# Reshaping a minibinder against CB1 cannabinoid receptor-interacting protein 1

The surface covered by the binder consisted mostly of β-strands, with hydrophobic and aromatic side chains lying among basic ones. It belonged to CB1 cannabinoid receptor-interacting protein 1 from unclassified Flavobacteriaceae, of which this sequence may be one domain.

Target: MMKAKLHTVDGIDYLTFKVNEEVGITQLPVITKGTRQGTNAWNWNGSLDKPTLKPSIRTRYYNGKEMTEIHYWLNDGVCQCLSDCKDGNAGKNIELIEMT

Starting 83-residue minibinder: MKLRVQIFAVSADEDGDAILLSVVTDGDVEGMSPEEIRKLAKKLVEKYFPDEDLSGYELIVFFNPEDFDDEDDILASIPFKYQ

Backbone model:
Amino acid sequence: MMKAKLHTVDGIDYLTFKVNEEVGITQLPVITKGTRQGTNAWNWNGSLDKPTLKPSIRTRYYNGKEMTEIHYWLNDGVCQCLSDCKDGNAGKNIELIEMT
Amino acid sequence: MKLRVQIFAVSADEDGDAILLSVVTDGDVEGMSPEEIRKLAKKLVEKYFPDEDLSGYELIVFFNPEDFDDEDDILASIPFKYQ
């Protein structure tokens, strides 16, 4: 049911979620009530089952052959992929894979 | 043993940028100090993104099993600030 997990390391909260098998696991610092110390962090709606993050997320990753890129808004557990994606996901909506 | 080391260099300023690198390393990565891991992570990011200005980025390093495809197999993370 959960689409994300929250981990706290040294007072910084990290939201972990899985976009799909190609991109894999993403972990990002997020703002919560008890956060935190002068670090860059995404604004988060506080939901683990329908996570929303701001700003958008641009991920450059090595897919085993080449560097590529996905760019998306994470809204209510769905990656709304922007038109400038280089990995073939431009314009797609990708529902996060449930975390177990 | 072999472990997958995943490196995130993240910035949530105006554009929300993350760089994900995944490499397999031999041996006991749990024996590496945070400083050794930070140096390795910086080296790998510089290798794959040589023209990136990483000022303001934070590096987050995961240790996972080599065959990490399973969302339950996040073994550890070590955050540190990239300089």

All structures and binding effects described here came from computation, not measurement.

Initially, the binder's second strand paired with the target's backbone at Arg58 and Arg60, whose side chains formed salt bridges with binder Asp17 and Glu52. Its first strand covered target Ile25, Thr26, Pro29 and Trp42, its third met Tyr14 and Gln27, and its fourth reached Val9. Each design was made from the best so far, the incumbent, and its replacements were kept only if it displaced that incumbent.

## Design 1: p.Asp17Leu + p.Glu71Gln

Binder Asp17, in strand 2, formed a salt bridge with target Arg58, while loop residue Glu71 grazed target Lys5. The ranking was essentially unchanged. Leu17 only brushed the arginine and Gln71 lay near target Lys5 and Thr100, suggesting that the bridge was dispensable.

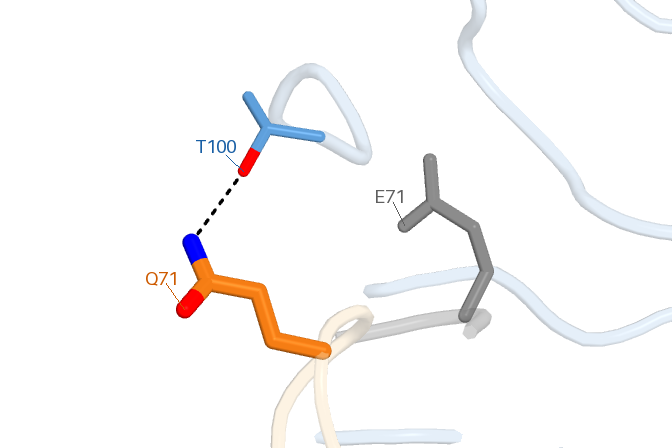
The p.Glu71Gln site, old binder laid onto the new pose, with the old side chain gray, the new orange and target Thr100 blue. Here and below, any dashes link polar atoms that lie close in one sampled model; the text goes by what most predictions agree on, which may be fewer bonds.

## Design 2: p.Leu21Arg + p.Ile60Leu

In the binder, Leu21 of strand 2 skimmed target Met67, and Ile60 of strand 3 rested on target Tyr14. This design ranked lower. No reliable pose emerged, so contacts could not show whether the added charge or the altered branching was responsible.

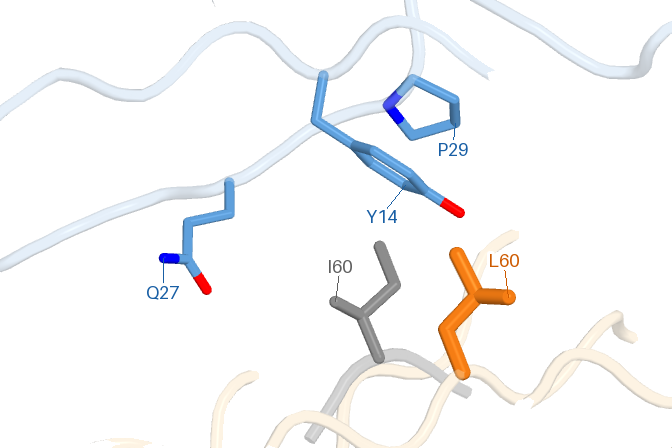
The p.Ile60Leu site with target Tyr14, Gln27 and Pro29.

## Design 3: p.Ala12Leu + p.Phe62Glu

Binder Ala12 (strand 1) scarcely reached target Asn40, while Phe62 (strand 3) lay against target Gln27. The pair was predicted to be neutral. Leu12 packed against the asparagine and Glu62 hydrogen-bonded to the glutamine, perhaps offsetting the loss of the ring.

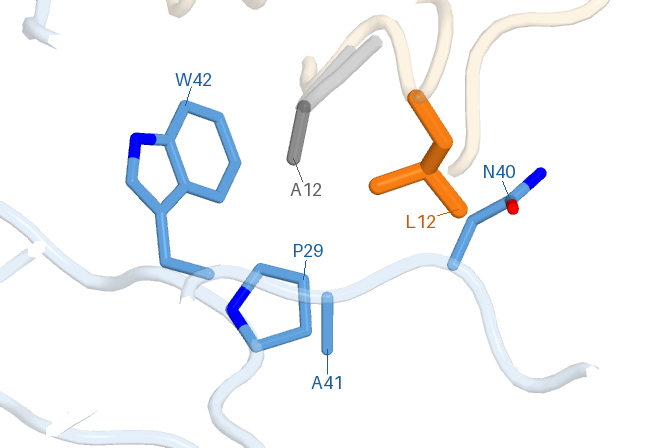
The p.Ala12Leu site with target Pro29, Asn40, Ala41 and Trp42.

## Design 4: p.Glu14Leu + p.Asp17Leu

Leucines replaced the binder's loop residue Glu14, which grazed target Pro55, and Asp17, the partner of target Arg58. The design ranked level with the incumbent. Leu14 found no lasting contact, while Leu17 lay against the arginine, plausibly exchanging charge pairing for nonpolar contact.

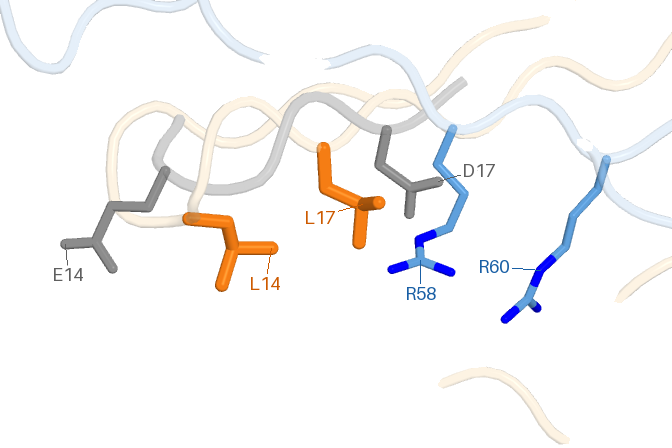
The p.Asp17Leu + p.Glu14Leu sites with target Arg58 and Arg60.

## Design 5: p.Glu52Trp + p.Ile60Glu

From a binder loop, Glu52 formed a salt bridge with target Arg60; binder Ile60 covered target Tyr14. The replacements were predicted to destabilize the complex, and the pose was uncertain. Losing the bridge or placing a carboxylate against an aromatic patch could have been costly, but the two were not separated.

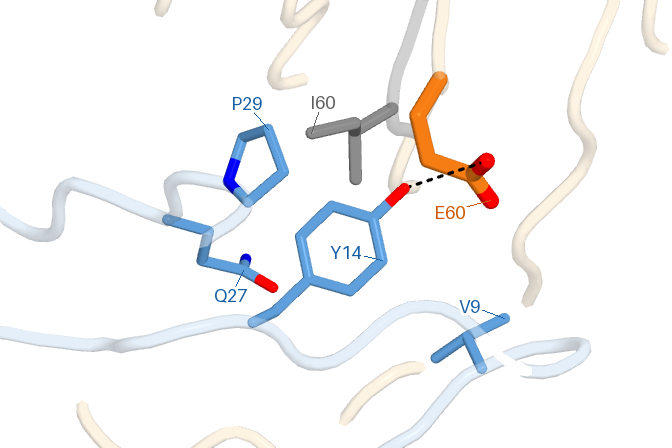
The p.Ile60Glu site with target Val9, Tyr14, Gln27 and Pro29.

## Design 6: p.Leu20Ala + p.Ile60Thr

Binder Leu20, in strand 2, packed against target Thr59 and Tyr61 and paired with the backbone of target Arg60; binder Ile60 met target Tyr14. The result was equivalent by the score. Ala20 kept only glancing contacts, whereas Thr60 both packed against and hydrogen-bonded to Tyr14, possibly compensating.

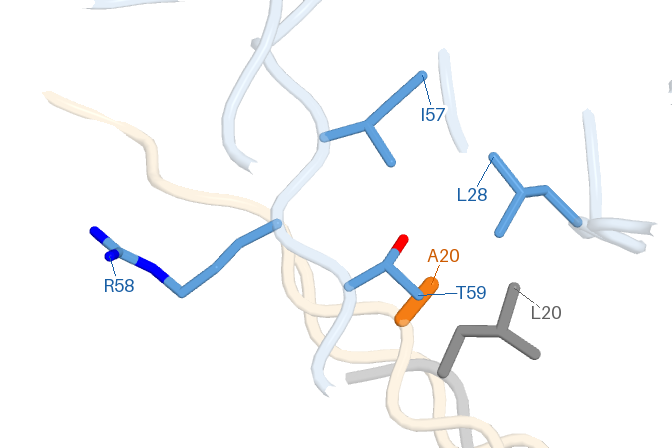
The p.Leu20Ala site with target Leu28, Ile57, Arg58 and Thr59, old binder superposed on the new pose.

## Design 7: p.Glu14Asp + p.Tyr57Arg

The binder's loop residues Glu14 and Tyr57 lightly touched target Pro55 and Arg60, respectively. No change in binding was expected. Asp14 brushed target Asn40, and Arg57 had no steady partner. Binder Ala18 lost its backbone bond to target Arg58, but binder Ser22 gained one to target Tyr62 and Leu21 met target Arg60, apparently an even trade.

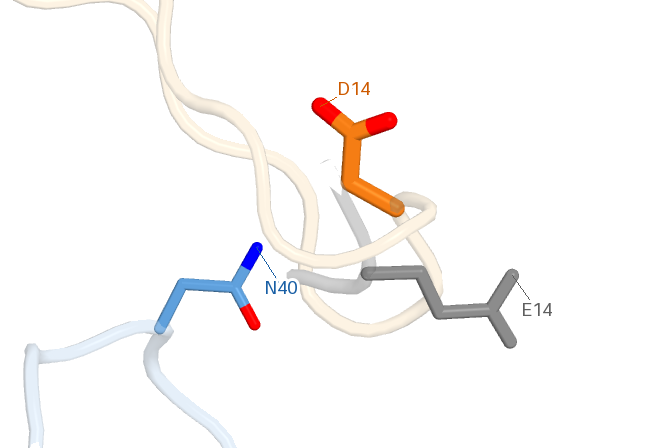
The p.Glu14Asp site with target Asn40.

## Design 8: p.Asp72Glu + p.Pro79Ser

Binder Asp72, in a loop, formed a salt bridge with target Lys5, and Pro79, in strand 4, sat on target Val9. The ranking hardly moved. Both new side chains made only marginal contacts, while binder Ile60 gained packing against target Pro29. Neither original interaction seemed essential.

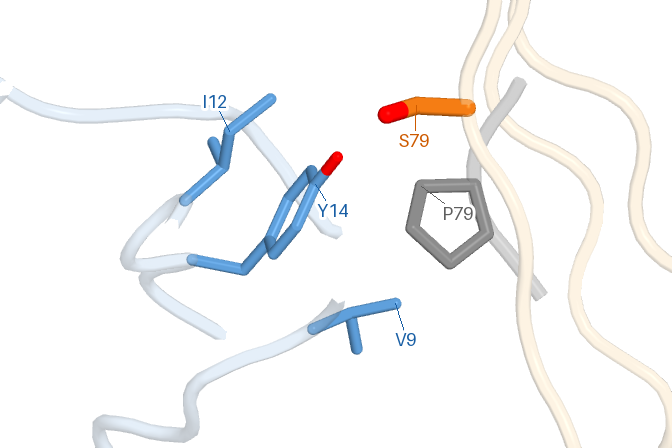
The p.Pro79Ser site with target Val9, Ile12 and Tyr14.

## Design 9: p.Ala12Ile + p.Asp17Glu

Binder Ala12 lay just within reach of target Asn40, and Asp17 paired with target Arg58. Enlarging both was expected neither to help nor to hurt. Ile12 packed against the asparagine, and Glu17 hydrogen-bonded to target Ser56 and His71. Losses nearby, including the backbone bond of binder Ala18, may have cancelled these gains.

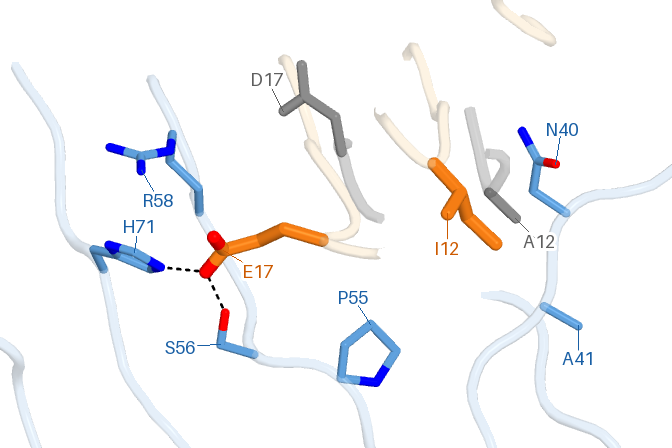
The p.Asp17Glu + p.Ala12Ile sites with target Asn40, Ser56, Arg58 and His71, old binder superposed on the new pose.

## Design 10: p.Ser11Val + p.Ala18Gly

Binder Ser11 (strand 1) grazed target Asn40, and Ala18 (strand 2) bonded to the backbone of target Arg58. Predicted stability stayed about the same. In a shifted pose, Val11 skimmed target Pro55 and Gly18 paired with target Ser56 and Arg58, while binder Ile19 left target Arg60. Pairing here apparently needed no side chain.

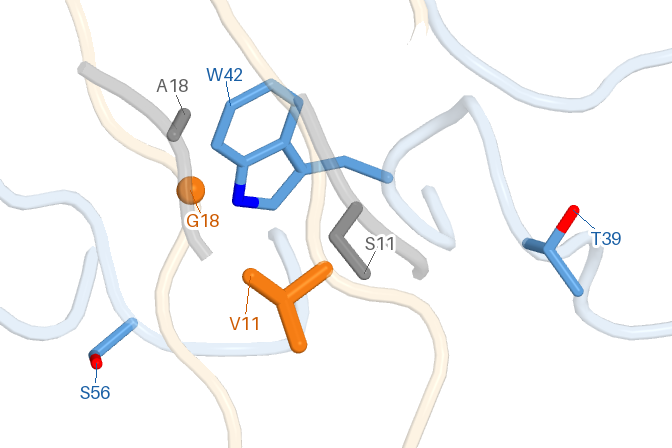
The p.Ala18Gly + p.Ser11Val sites with target Thr39, Trp42 and Ser56, old binder superposed on the new pose.

## Design 11: p.Ile19Gln + p.Glu58Thr

Binder Ile19 (strand 2) leaned on target Arg60, and Glu58 (strand 3) brushed target Asn40. The design was inferior by the score. It could not be placed with confidence, leaving the cause open, although glutamine's lower preference for strands than isoleucine's may have contributed.

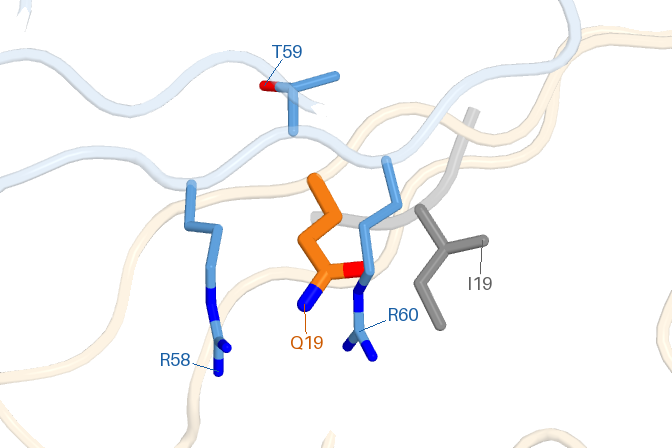
The p.Ile19Gln site with target Arg58, Thr59 and Arg60, variant superposed on the earlier pose.

## Design 12: p.Phe8Ser + p.Ser77Ile

Binder Phe8 (strand 1) covered target Ile25 and Thr26, whereas Ser77 (strand 4) hardly reached target Val9. A binder of similar strength was expected. Ser8 merely grazed target Gln27 and binder Ile19 lost its packing, but Ile77 settled on target Val9 and Tyr14. One hydrophobic patch may have substituted for another.

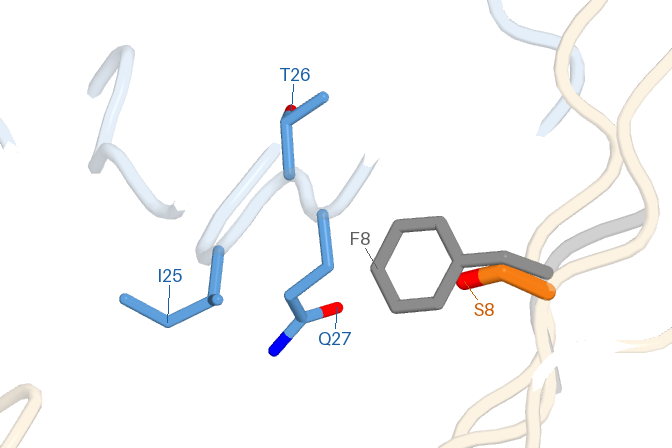
The p.Phe8Ser site with target Ile25, Thr26 and Gln27.

## Design 13: p.Ile19Glu + p.Leu20Val

These strand 2 neighbors both met target Arg60, Ile19 by packing and Leu20 through its backbone; Leu20 also lay on target Thr59 and Tyr61. The design ranked alongside the incumbent. The binder moved, with Glu19 forming salt bridges to target Arg58 and Arg60, and Val20 bonding to both their backbones and touching target Leu28. The contacts did not explain why this brought no gain.

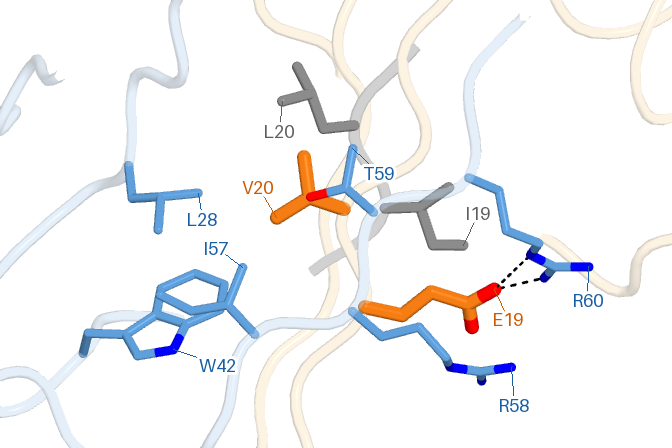
The p.Leu20Val + p.Ile19Glu sites with target Leu28, Arg58, Thr59 and Arg60, old binder superposed on the new pose.

## Design 14: p.Asp17Glu + p.Asp72Glu

The binder's Asp17 and Asp72 formed salt bridges with target Arg58 and Lys5, respectively. Lengthening them left the ranking much as it was. Glu17 only packed against the arginine and Glu72 lost steady contact, again suggesting that these bridges contributed little.

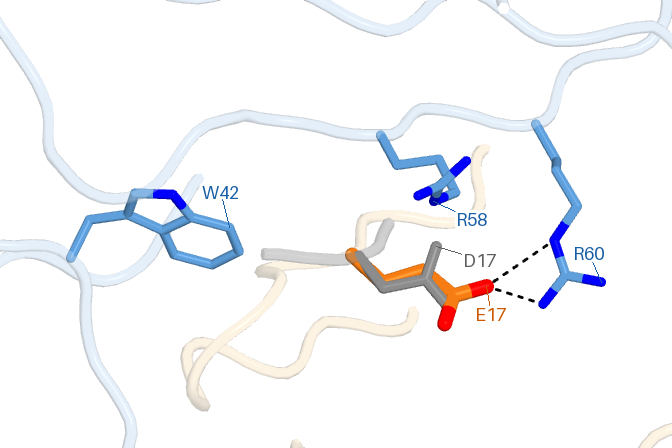
The p.Asp17Glu site with target Trp42, Arg58 and Arg60.

## Design 15: p.Ser11Leu + p.Ile60Tyr

Binder Ser11 skirted target Asn40, and Ile60 rested on target Tyr14. The bulkier design was comparable by the score. Leu11 remained peripheral, while Tyr60 spanned target Ile12 and Tyr14, so this patch seemed to have room for a ring.

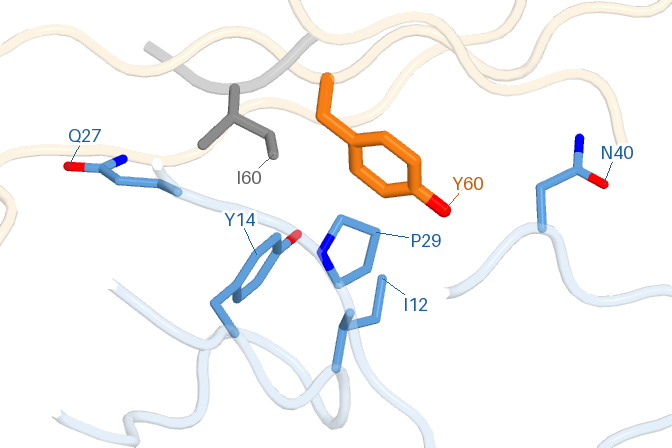
The p.Ile60Tyr site with target Ile12, Tyr14, Gln27, Pro29 and Asn40.

## Design 16: p.Asp15Val + p.Phe62Ala

Binder Asp15, in a loop, grazed target Pro55, and Phe62 packed against target Gln27. The predicted effect was negligible. Val15 and Ala62 touched the same partners only faintly, implying, as in design 3, that the ring was expendable in this incumbent.

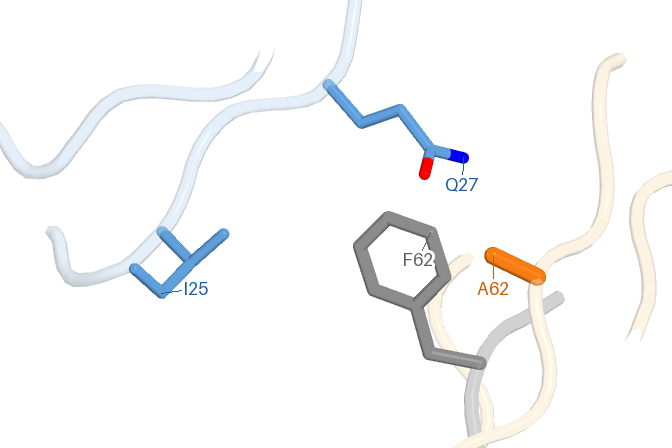
The p.Phe62Ala site with target Ile25 and Gln27.

## Design 17: p.Leu20Val + p.Tyr48Arg

Binder Leu20 lay on target Thr59 and Tyr61 and bonded to the Arg60 backbone, while Tyr48, in the binder's helix, contacted target Met67. This design ranked far higher and became the incumbent, carrying both replacements forward.

In a shifted pose, Val20 paired with the backbones of target Arg58 and Arg60 and packed against Thr59, and Arg48 lay on target Tyr62. Binder Val10 reached target Leu28, and binder Gly16 and Asp17 gained hydrogen bonds to target Trp42 and Ser56, respectively. The binder's Asp17 salt bridge and Ile19 packing were lost. The β-branched valine may have favored closer strand pairing, but it had brought no gain alongside Glu19 in design 13, so neither replacement could take sole credit.

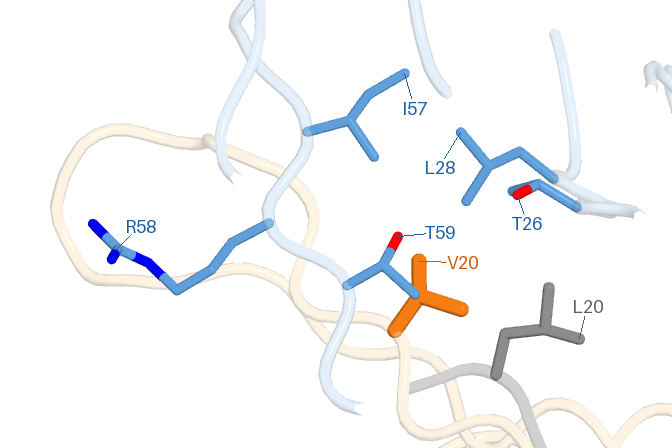
The p.Leu20Val site with target Thr26, Leu28, Ile57, Arg58 and Thr59, old binder superposed on the new pose.

## Design 18: p.Glu58Asp + p.Asp73Pro

In the new incumbent, Glu58 hydrogen-bonded to target Tyr14, and loop residue Asp73 had no stable target contact. The design was expected to be a stronger binder and took over as incumbent with both replacements.

Asp58 hydrogen-bonded to the backbone and side chain of target Asn40, while Pro73 still had no partner. Binder Gln6, Val20 and Leu75 gained packing against target Ile25, Leu28 and Lys5, respectively, as binder Ala12 and Phe68 left target Trp42 and Lys5. The shorter acid may have suited the Asn40 loop, or proline may have stiffened the binder's own loop.

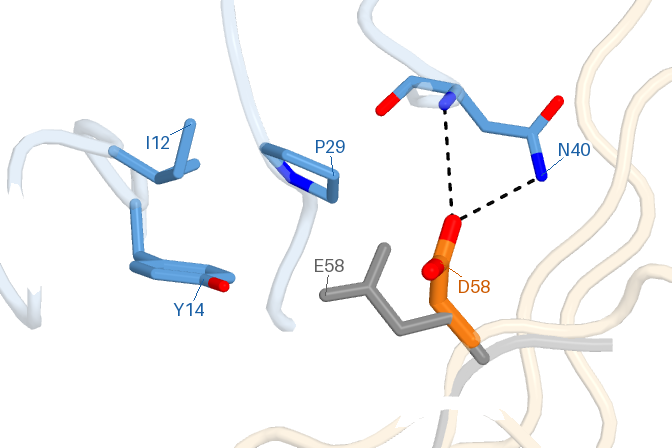
The p.Glu58Asp site with target Ile12, Tyr14, Pro29 and Asn40.

## Design 19: p.Phe68Tyr + p.Asp70Gly

Neither Phe68 nor Asp70, both in a binder loop, consistently touched the target. Replacing them was expected to hurt, and the incumbent stood. Tyr68 brushed target Thr100 and Gly70 made no steady contact. Elsewhere, binder Val20 lost target Leu28, and binder Leu75 and Ser77 lost target His7. A looser or reshaped loop may have disturbed the interface indirectly.

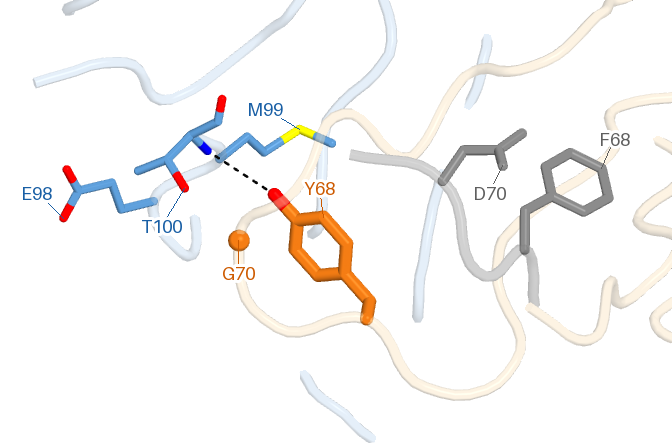
The p.Phe68Tyr + p.Asp70Gly sites with target Glu98, Met99 and Thr100, old binder superposed on the new pose.

## What the predictions favored

Design 18 was best overall, ranking far above the start and carrying p.Leu20Val + p.Tyr48Arg + p.Glu58Asp + p.Asp73Pro.

Final sequence: MKLRVQIFAVSADEDGDAIVLSVVTDGDVEGMSPEEIRKLAKKLVEKRFPDEDLSGYDLIVFFNPEDFDDEDPILASIPFKYQ

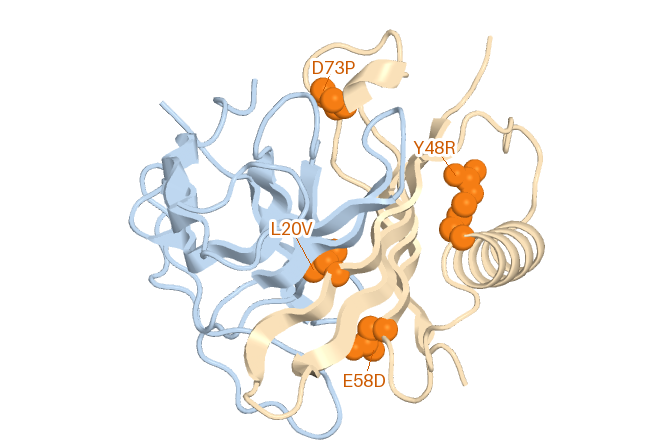
The final complex, with the target pale blue, the binder pale orange and side chains differing from the start as orange spheres.

The predictions favored extended backbone pairing. In the confidently modelled final interface, binder Ala18, Val20 and Ser22 ran along target Ser56, Arg58 and Arg60. Compact nonpolar side chains at binder positions 10, 18 and 20 fitted around target Leu28 and Trp42. Binder Phe8 and Phe62 covered target Ile25 and Gln27, although either ring could be spared in earlier designs, and binder Ile60 and Pro79 covered target Tyr14. Among polar contacts, binder Glu52 paired with target Arg60, Asp58 with target Asn40, and Ser77 with target His7 and Gln27.

The favored replacements came as pairs: valine at 20 with arginine at 48, and aspartate at 58 with proline at 73. Extra salt bridges or peripheral hydrophobic bulk brought no evident benefit. The predictions argued against binder Arg21 with Leu60, Trp52 with Glu60, Gln19 with Thr58, and Tyr68 with Gly70, the last in a loop that seemed to support the interface even where it hardly touched the target.